A helical minibinder for a greasy, charged kinase surface

How does a small protein cover exposed hydrophobic side chains when charged ones lie right beside them? Our target, a protein kinase domain-containing protein from Verrucomicrobiae, poses that problem at a mostly helical site.

The target sequence: MIILNDDLLIGSGRERSCYRHPKYPERCIKVVQSFSSRTKTRIKREIKYIQKYKLSPQPLEVIPSYYGRVHTNLGMGYQFELILDHDMRIAKKLSLHLQEDGMSEKIHEYLLHTYRLFLNANAVVSDLHADNLLLQKKSNIEGRLVMVDGFGNSDLIAICDYSKFFCRKKLIRKFTRMFESLGLSTSGIR

The starting binder: MTLEEKFDAINKKYKKKYDELEKNAKKNGLSLKEKDALEDKLFAGLDKELLKALKEDKKKKKK

In silico complex, binder last:
């Protein structure tokens, strides 16, 4: 049984809380706070998505890993990768970076890199925007984006597997619209 | 008809529609916005048919 306390708390929402793992600094534990079946369905959806694309022959490296369930003093926990910068601080949302520092050519390059990885994996995306991406600083000069929410569900994944041509077209359109919403050139997406 | 055969038929039908959309967009000089709107309608129809087939297959497997 893992013991979670307030010192480990990263964040708390209405339906779930997220804690640092007490043994593994690069992991977090998500705990469901409510008896809502919707919250359990959402976590299961995230897990299925990660298992589909992280364990494929061409793993999608820009989504978190999943490490399984664990019993905690606060109930059933779900272990995910905690996205840390190189200095061990929790990576911040892209939306926050844009608000504080504005758009840059480096962020445009990270978005193009993320696009190419999703395109190579032919991975379905439901909700693509800057609030669902973390900017992970790998060093003082290099980084990447990690998508942490807005994943597809099992029906969308199944459709994508059997409709690869159209899944690719939809993915290109979603990234094009995101780039346009951020004021970026879309020439690198084609 | 299996689920895969239904999906193949739906995909084939919509690939024809997509190719016709591309051809007509070039022939008629459609703007990017006009083409985008037509593609939105096409993808919505495609997804509707694929989801219907998937849901019908799930009902068969529950029994």
């Amino acid at each position: 049984m893992i013991i979670l306390n307030d010192d480990l708390l990263i964040g708390s929402g209405r339906e779930r809380s997220c804690y640092r793992h007490p043994k593994y600094p690069e992991r977090c534990i998500k705990v469901v706070q409510s008896f809502s079946s919707r919250t359990k369905t959402r976590i299961k959806r995230e897990i299925k998505y990660i298992q589909k694309y992280k364990l494929s022959p061409q793993p999608l490296e820009v989504i978190p890993s999943y490490y399984g369930r664990v019993h905690t003093n606060l109930g059933m926990g779900y272990q995910f990768e905690l996205i840390l910068d190189h200095d061990m601080r929790i990576a911040k949302k892209l939306s926050l970076h844009l608000q504080e520092d504005g758009m840059s050519e480096k962020i445009h390059e990270y978005l193009l890199h993320t696009y190419r990885l999703f395109l190579n994996a032919n991975a379905v995306v439901s909700d693509l925007h800057a609030d669902n991406l973390l900017l992970q600083k790998k060093s003082n000069i290099e980084g990447r984006l990690v998508m942490v929410d807005g994943f597809g569900n099992s029906d969308l994944i199944a459709i994508c597997d059997y409709s690869k041509f159209f899944c690719r077209k939809k993915l290109i359109r979603k990234f094009t619209r995101m780039f346009e919403s951020l004021g970026l050139s879309t020439s690198g997406i084609r | 008809m299996t689920l895969e055969e239904k999906f193949d038929a739906i995909n084939k039908k919509y690939k024809k529609k997509y190719d016709e959309l591309e051809k007509n967009a070039k022939k008629n000089g459609l703007s990017l916005k006009e083409k985008d709107a037509l593609e939105d309608k096409l993808f919505a129809g495609l997804d509707k048919e694929l989801l219907k087939a998937l849901k019908e297959d799930k009902k068969k497997k529950k029994k």

The binder has 63 residues, so any higher number belongs to the target. Its first helix lies against the target's Tyr162, Phe165 and Phe166. Its second runs from Arg173 and Arg177, past Lys170 and Ile159, to Asp155. Nothing here is measured: structures and binding effects alike come from a model. Each round modifies the best design so far, which we call the template.

We begin with valine in place of Tyr14, a first-helix residue resting on the target's Phe166. Predicted binding is sharply reduced, and the model finds no reliable docking arrangement. Valine is short and a poor helix former, so both reach and helix stability may suffer.

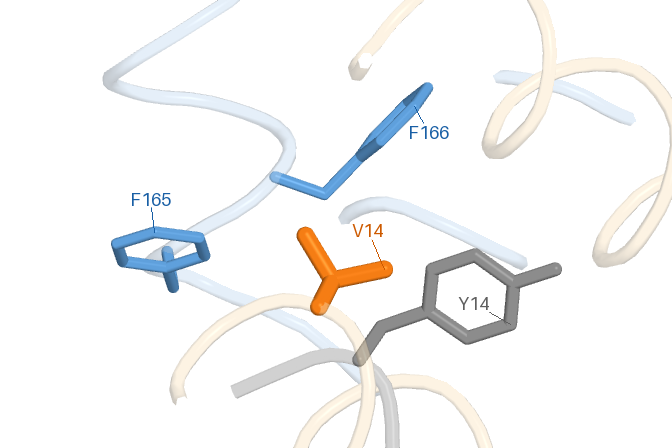
Valine in place of Tyr14 near Phe165 and Phe166, with the old side chain gray, the new one orange and target residues blue. The close-ups each come from a single predicted structure, whose polar contacts are dashed; the text counts only contacts that most of the models share.

Round two puts tyrosine in place of Phe7, which touches the target's Tyr162, and proline in place of Asp47, which pairs with Lys170. This design is expected to be a much weaker binder. Again no trustworthy pose emerges. Proline is the natural suspect, since it removes a charge and interrupts the second helix's hydrogen bonding, but the two effects cannot be separated.

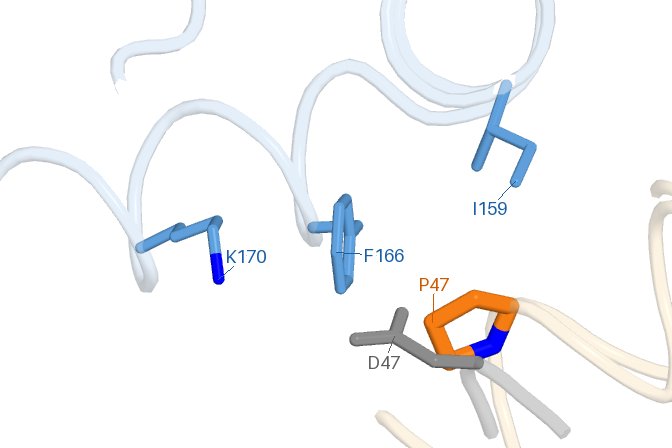
Proline in place of Asp47, with the target's Ile159, Phe166 and Lys170.

Next come lysine in place of Glu4, another neighbor of Tyr162, and asparagine in place of Asp47, the partner of Lys170. The modelled interface deteriorates. Lys4 makes no lasting contact, while Asn47 hydrogen bonds to the target backbone at Asp155, Ala158 and Ile159. The binder's Asp36 and Asp40 lose salt bridges to Arg173 and Arg177, respectively. The pose seems to shift, with new hydrogen bonds failing to repay the lost ion pairs.

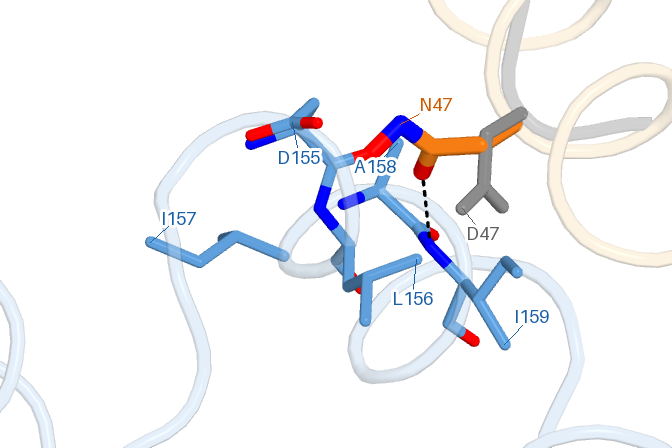
Asparagine in place of Asp47 beside target residues Asp155 to Ile159, with the old binder laid onto the new pose.

Round four tries methionine in place of Tyr14, against Phe166. The variant is predicted to bind far more weakly. Methionine still reaches Phe166, so the contacts alone do not explain this. Taken with valine, it suggests that this position needs something particular to tyrosine, perhaps its broad, rigid ring.

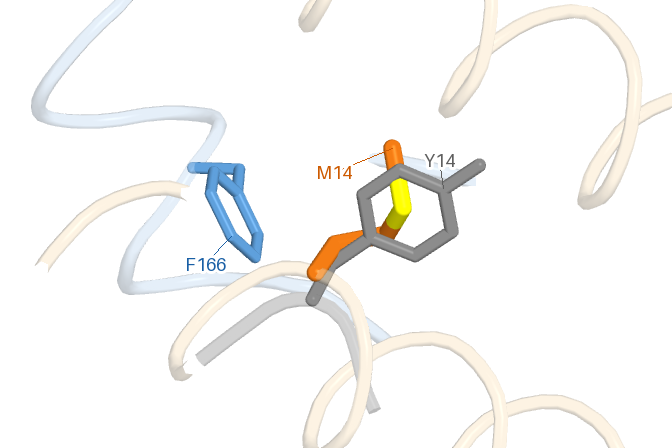
Methionine in place of Tyr14, with the target's Phe166.

On the second helix, we now have phenylalanine in place of Leu46, which touches Phe166, and isoleucine in place of Leu51, which touches Ile159. The pair is computed to be unfavorable. Phe46 spreads across Ile159, Ser163 and Phe166, and Ile51 adds Asp155, but the binder's Leu54 loses Asp155. Extra bulk may be displacing the helix, though neither substitution is tested alone here.

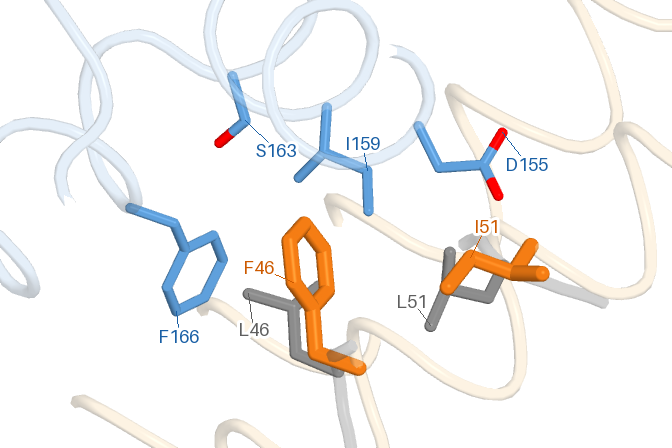
Phenylalanine in place of Leu46 and isoleucine in place of Leu51, with the target's Asp155, Ile159, Ser163 and Phe166.

Round six combines tyrosine in place of Phe7, against Tyr162, with lysine in place of Leu50, against Ile159. The modelled interface deteriorates badly. Both new residues keep those partners, but the binder's Asn11 loses its hydrogen bond and packing with Ser163. Bringing a charge against hydrophobic Ile159 is a plausible cost, and the added hydroxyl at position 7 may contribute.

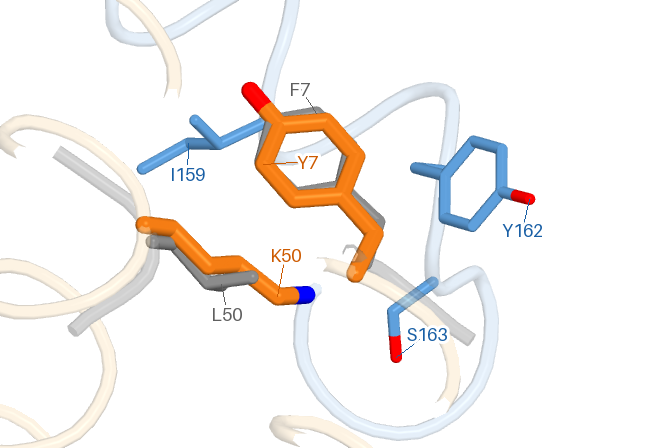
Lysine in place of Leu50 and tyrosine in place of Phe7, with the target's Ile159, Tyr162 and Ser163.

Round seven has leucine in place of Phe43, which lies on Phe166, Lys170 and Arg173, and arginine in place of Lys55, which has no stable target partner. Predicted binding is improved. Leu43 keeps those neighbors and adds Lys169, and Arg55 forms a salt bridge with Asp155, although the binder's Glu39 loses its bridge to Arg173. Leucine may nestle better among the hydrocarbon stems of the basic residues, or the new ion pair may help. Both substitutions enter the template.

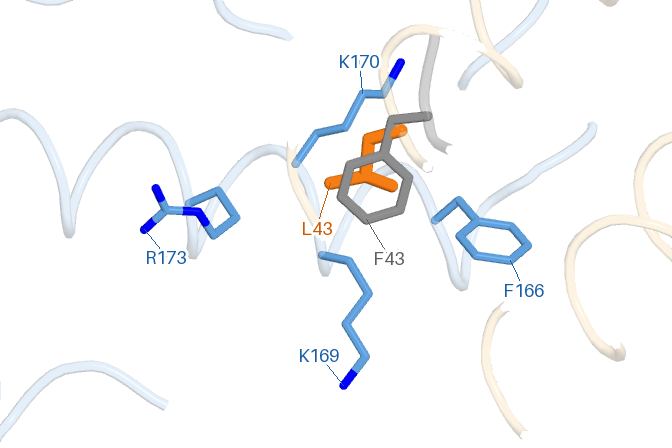
Leucine in place of Phe43, with the target's Phe166, Lys169, Lys170 and Arg173.

Then we try glutamine in place of Leu32, which grazes Arg190, and glutamate in place of Leu54, which rests on Asp155. Predicted binding falls steeply. Gln32 lies against Arg190, while Glu54 brings its negative charge close to that of Asp155. The binder's Arg55 loses its salt bridge and Leu51 leaves Ile159, consistent with repulsion unsettling this end of the helix.

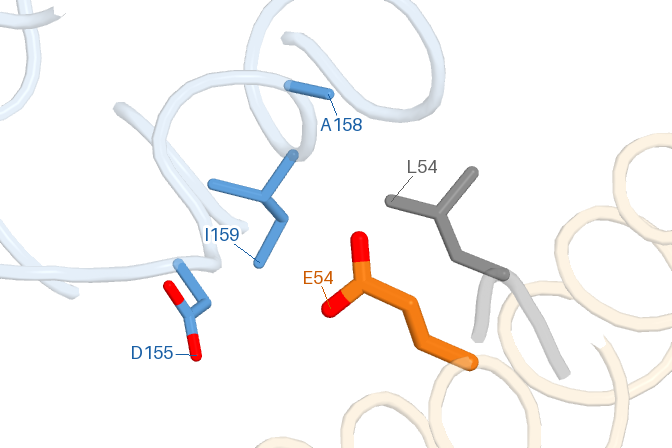
Glutamate in place of Leu54, with the target's Asp155, Ala158 and Ile159.

Round nine places tyrosine in place of Leu50, the residue against Ile159. This design is expected to be a stronger binder. Tyr50 covers Ala158 as well as Ile159. The binder's Phe7 also reaches Ala158 and Asp47 meets Leu156, while Leu51 leaves Asp155 and Ile159, and Asn11 loses its hydrogen bond to Ser163. Alanine's tiny side chain probably leaves room for a ring to bury more hydrophobic surface. Tyr50 joins the template.

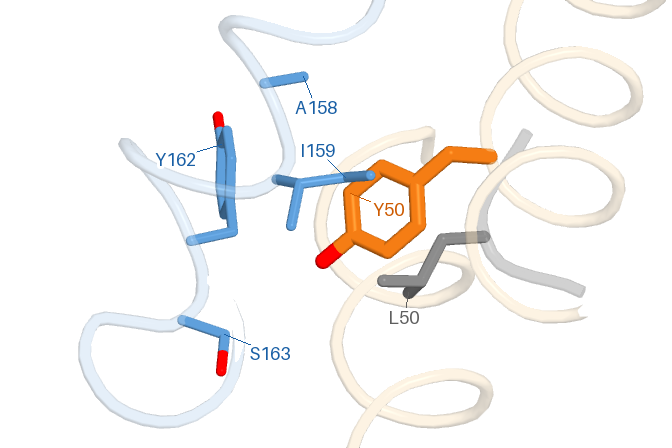
Tyrosine in place of Leu50, with the target's Ala158, Ile159, Tyr162 and Ser163.

Round ten brings methionine in place of Leu46, which now touches Ile159 and Phe166, and asparagine in place of Asp47, which touches Leu156 and pairs with Lys170. The combination is computed to be strongly unfavorable. Met46 keeps only Phe166, and Asn47 moves to Asp155 and Ile159. Salt bridges appear elsewhere, but the one to Lys170 is gone. Every design lacking Asp47 has fared worse, which suggests its charge matters, though each carries a second substitution.

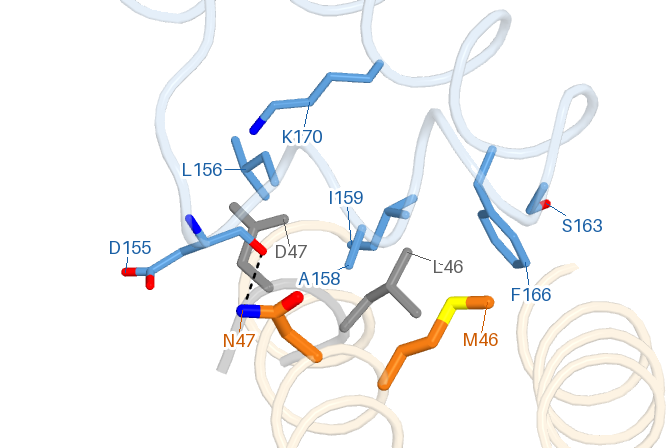
Asparagine in place of Asp47 and methionine in place of Leu46, with target residues including Asp155, Ile159, Phe166 and Lys170.

Back on the first helix, we put valine in place of Lys15, which lies along Phe165. The design is predicted to bind more weakly. Val15 touches Phe166 instead, and despite new hydrogen bonds nearby, the binder's Glu4 and Asn11 lose their hold on Tyr162. Lysine's long stem may cover Phe165 in a way that short, branched valine cannot.

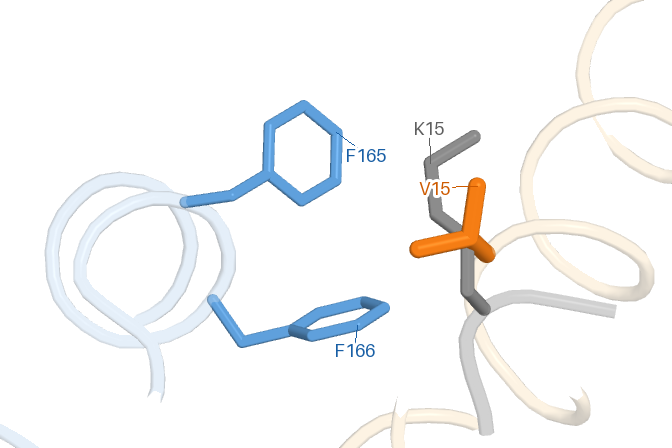
Valine in place of Lys15, with the target's Phe165 and Phe166.

Round twelve tests aspartate in place of Leu43, amid Phe166, Lys169, Lys170 and Arg173. Predicted binding is greatly reduced, and the model cannot place the binder with confidence. Although the neighbors are mostly positive, this position apparently meets their hydrocarbon portions and an aromatic ring, where a carboxylate would be costly to bury.

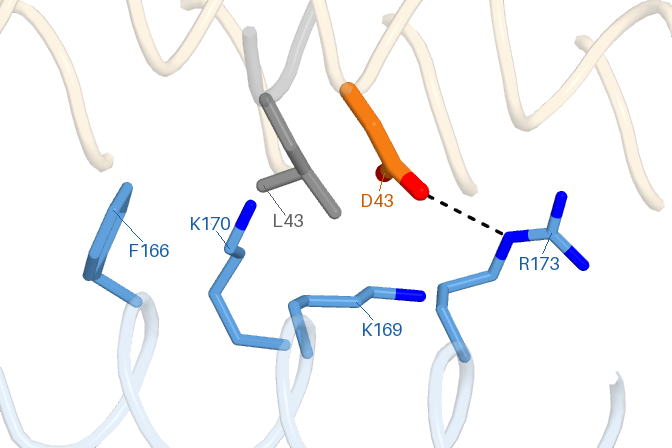
Aspartate in place of Leu43, with the target's Phe166, Lys169, Lys170 and Arg173.

Now consider arginine in place of Leu32, which sits against the target's Arg190. We get what is expected to be a far weaker binder. Arg32 only brushes Thr176 and Thr186. The binder's Asp36 loses its salt bridge to Arg190, and Leu43 loses Arg173. Repulsion between the new arginine and this basic patch is a likely cause.

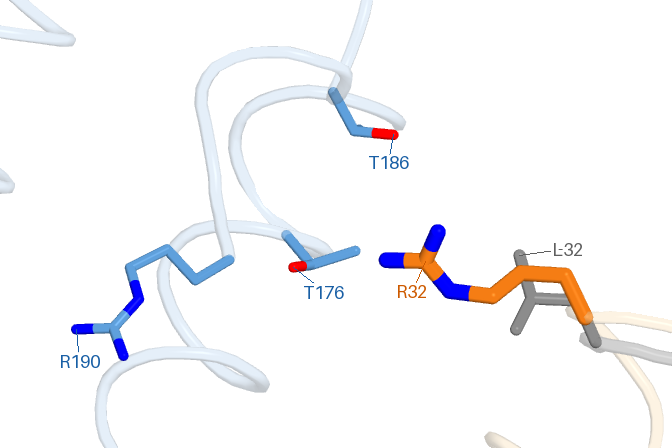
Arginine in place of Leu32, with the target's Thr176, Thr186 and Arg190.

Round fourteen uses glutamine in place of Leu32, the same neighbor of Arg190. Predicted binding is essentially unchanged, and the template keeps leucine. Glutamine maintains the contact, so a neutral polar residue seems acceptable here. This points to Glu54 as the problem in round eight, although the template has since changed.

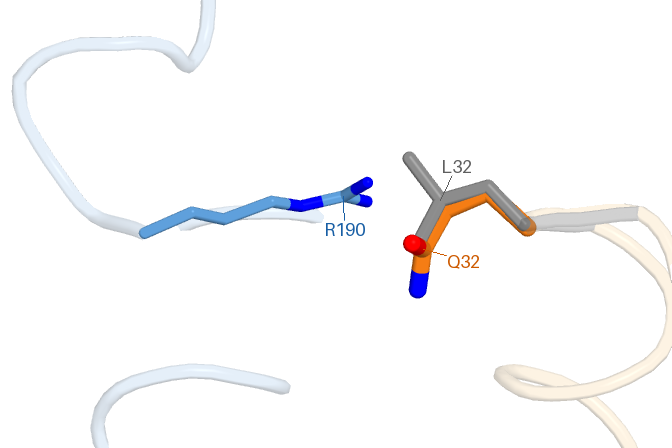
Glutamine in place of Leu32, with the target's Arg190.

Next is phenylalanine in place of Tyr18, a first-helix residue touching Phe165 and Lys169. The modelled interface deteriorates markedly. Phe18 keeps both partners and adds Phe166, but the binder's Asn11 loses its hydrogen bond to the Tyr162 backbone, and Phe7 leaves Ala158. The missing hydroxyl has no evident hydrogen-bond partner on the target, so the contacts do not readily explain so large an effect.

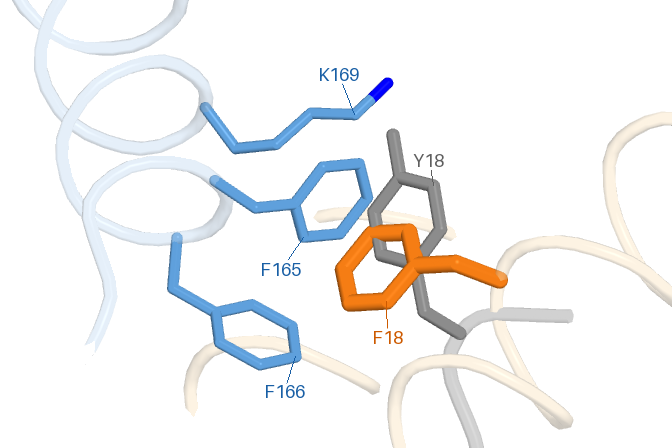
Phenylalanine in place of Tyr18, with the target's Phe165, Phe166 and Lys169.

Round sixteen offers phenylalanine in place of Glu4, against Tyr162. Predicted binding stays about the same, and Glu4 remains. The new ring also touches Tyr162, but at this edge of the interface it may be too exposed to add much.

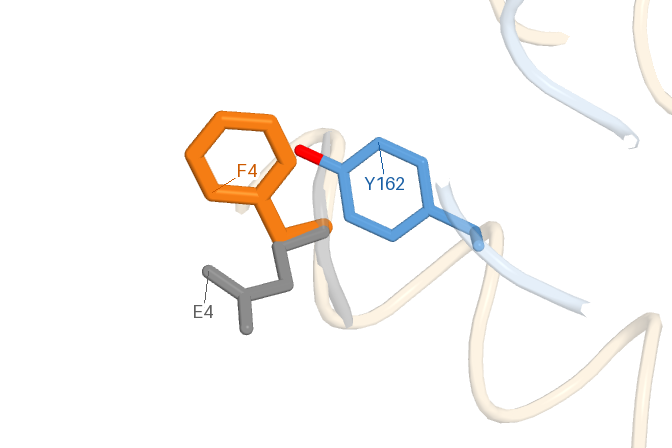
Phenylalanine in place of Glu4, with the target's Tyr162.

Round seventeen has isoleucine in place of Leu51, which now touches Leu156. The substitution is computed to be roughly neutral and is not kept. Isoleucine makes the same contact, so either branched shape seems to serve. That casts suspicion on Phe46 in round five, albeit on an earlier template.

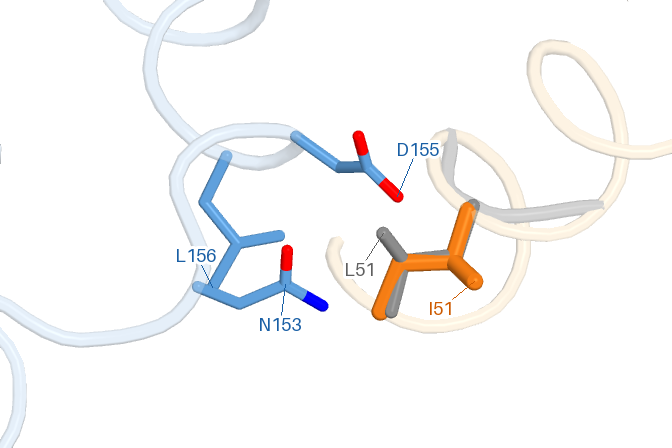
Isoleucine in place of Leu51, with the target's Asn153, Asp155 and Leu156.

The best design is therefore the one from round nine, carrying Leu43, Tyr50 and Arg55. It is predicted to bind much more tightly than the starting design, with a confidently modelled interface. Arg55 no longer shows a steady salt bridge in it, so that residue's contribution is uncertain.

Its sequence: MTLEEKFDAINKKYKKKYDELEKNAKKNGLSLKEKDALEDKLLAGLDKEYLKALREDKKKKKK

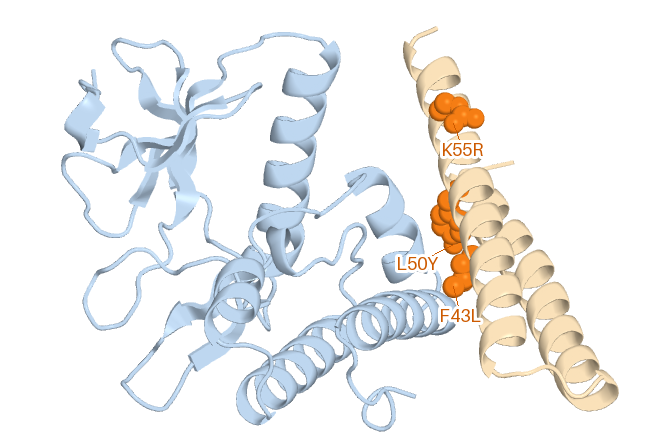
The whole final complex, with the target pale blue, the binder pale orange and side chains that differ from the start as orange spheres.

So what does this target want? The predictions favor hydrophobic cover over its exposed rings and aliphatic patch. On the binder's first helix, that means tyrosine at 14 against Phe166, a long side chain at 15 along Phe165, and tyrosine at 18 by Phe165 and Lys169, with Phe7 and Asn11 holding Tyr162. On the second, they favor leucine at 43 and 46 around Phe166, and tyrosine at 50 over Ala158 and Ile159.

Around this core, the favored design matches charges: Asp36 and Asp40 face the target's arginines, Asp47 faces Lys170, and Lys58 faces Asp155. Positions 4, 32 and 51 allow some variation. The predictions argue against aspartate at 43, a positive charge at 32, and smaller or ringless residues at 14. Less directly, they discourage an acid at 54, lysine at 50, phenylalanine at 46, and proline or asparagine at 47.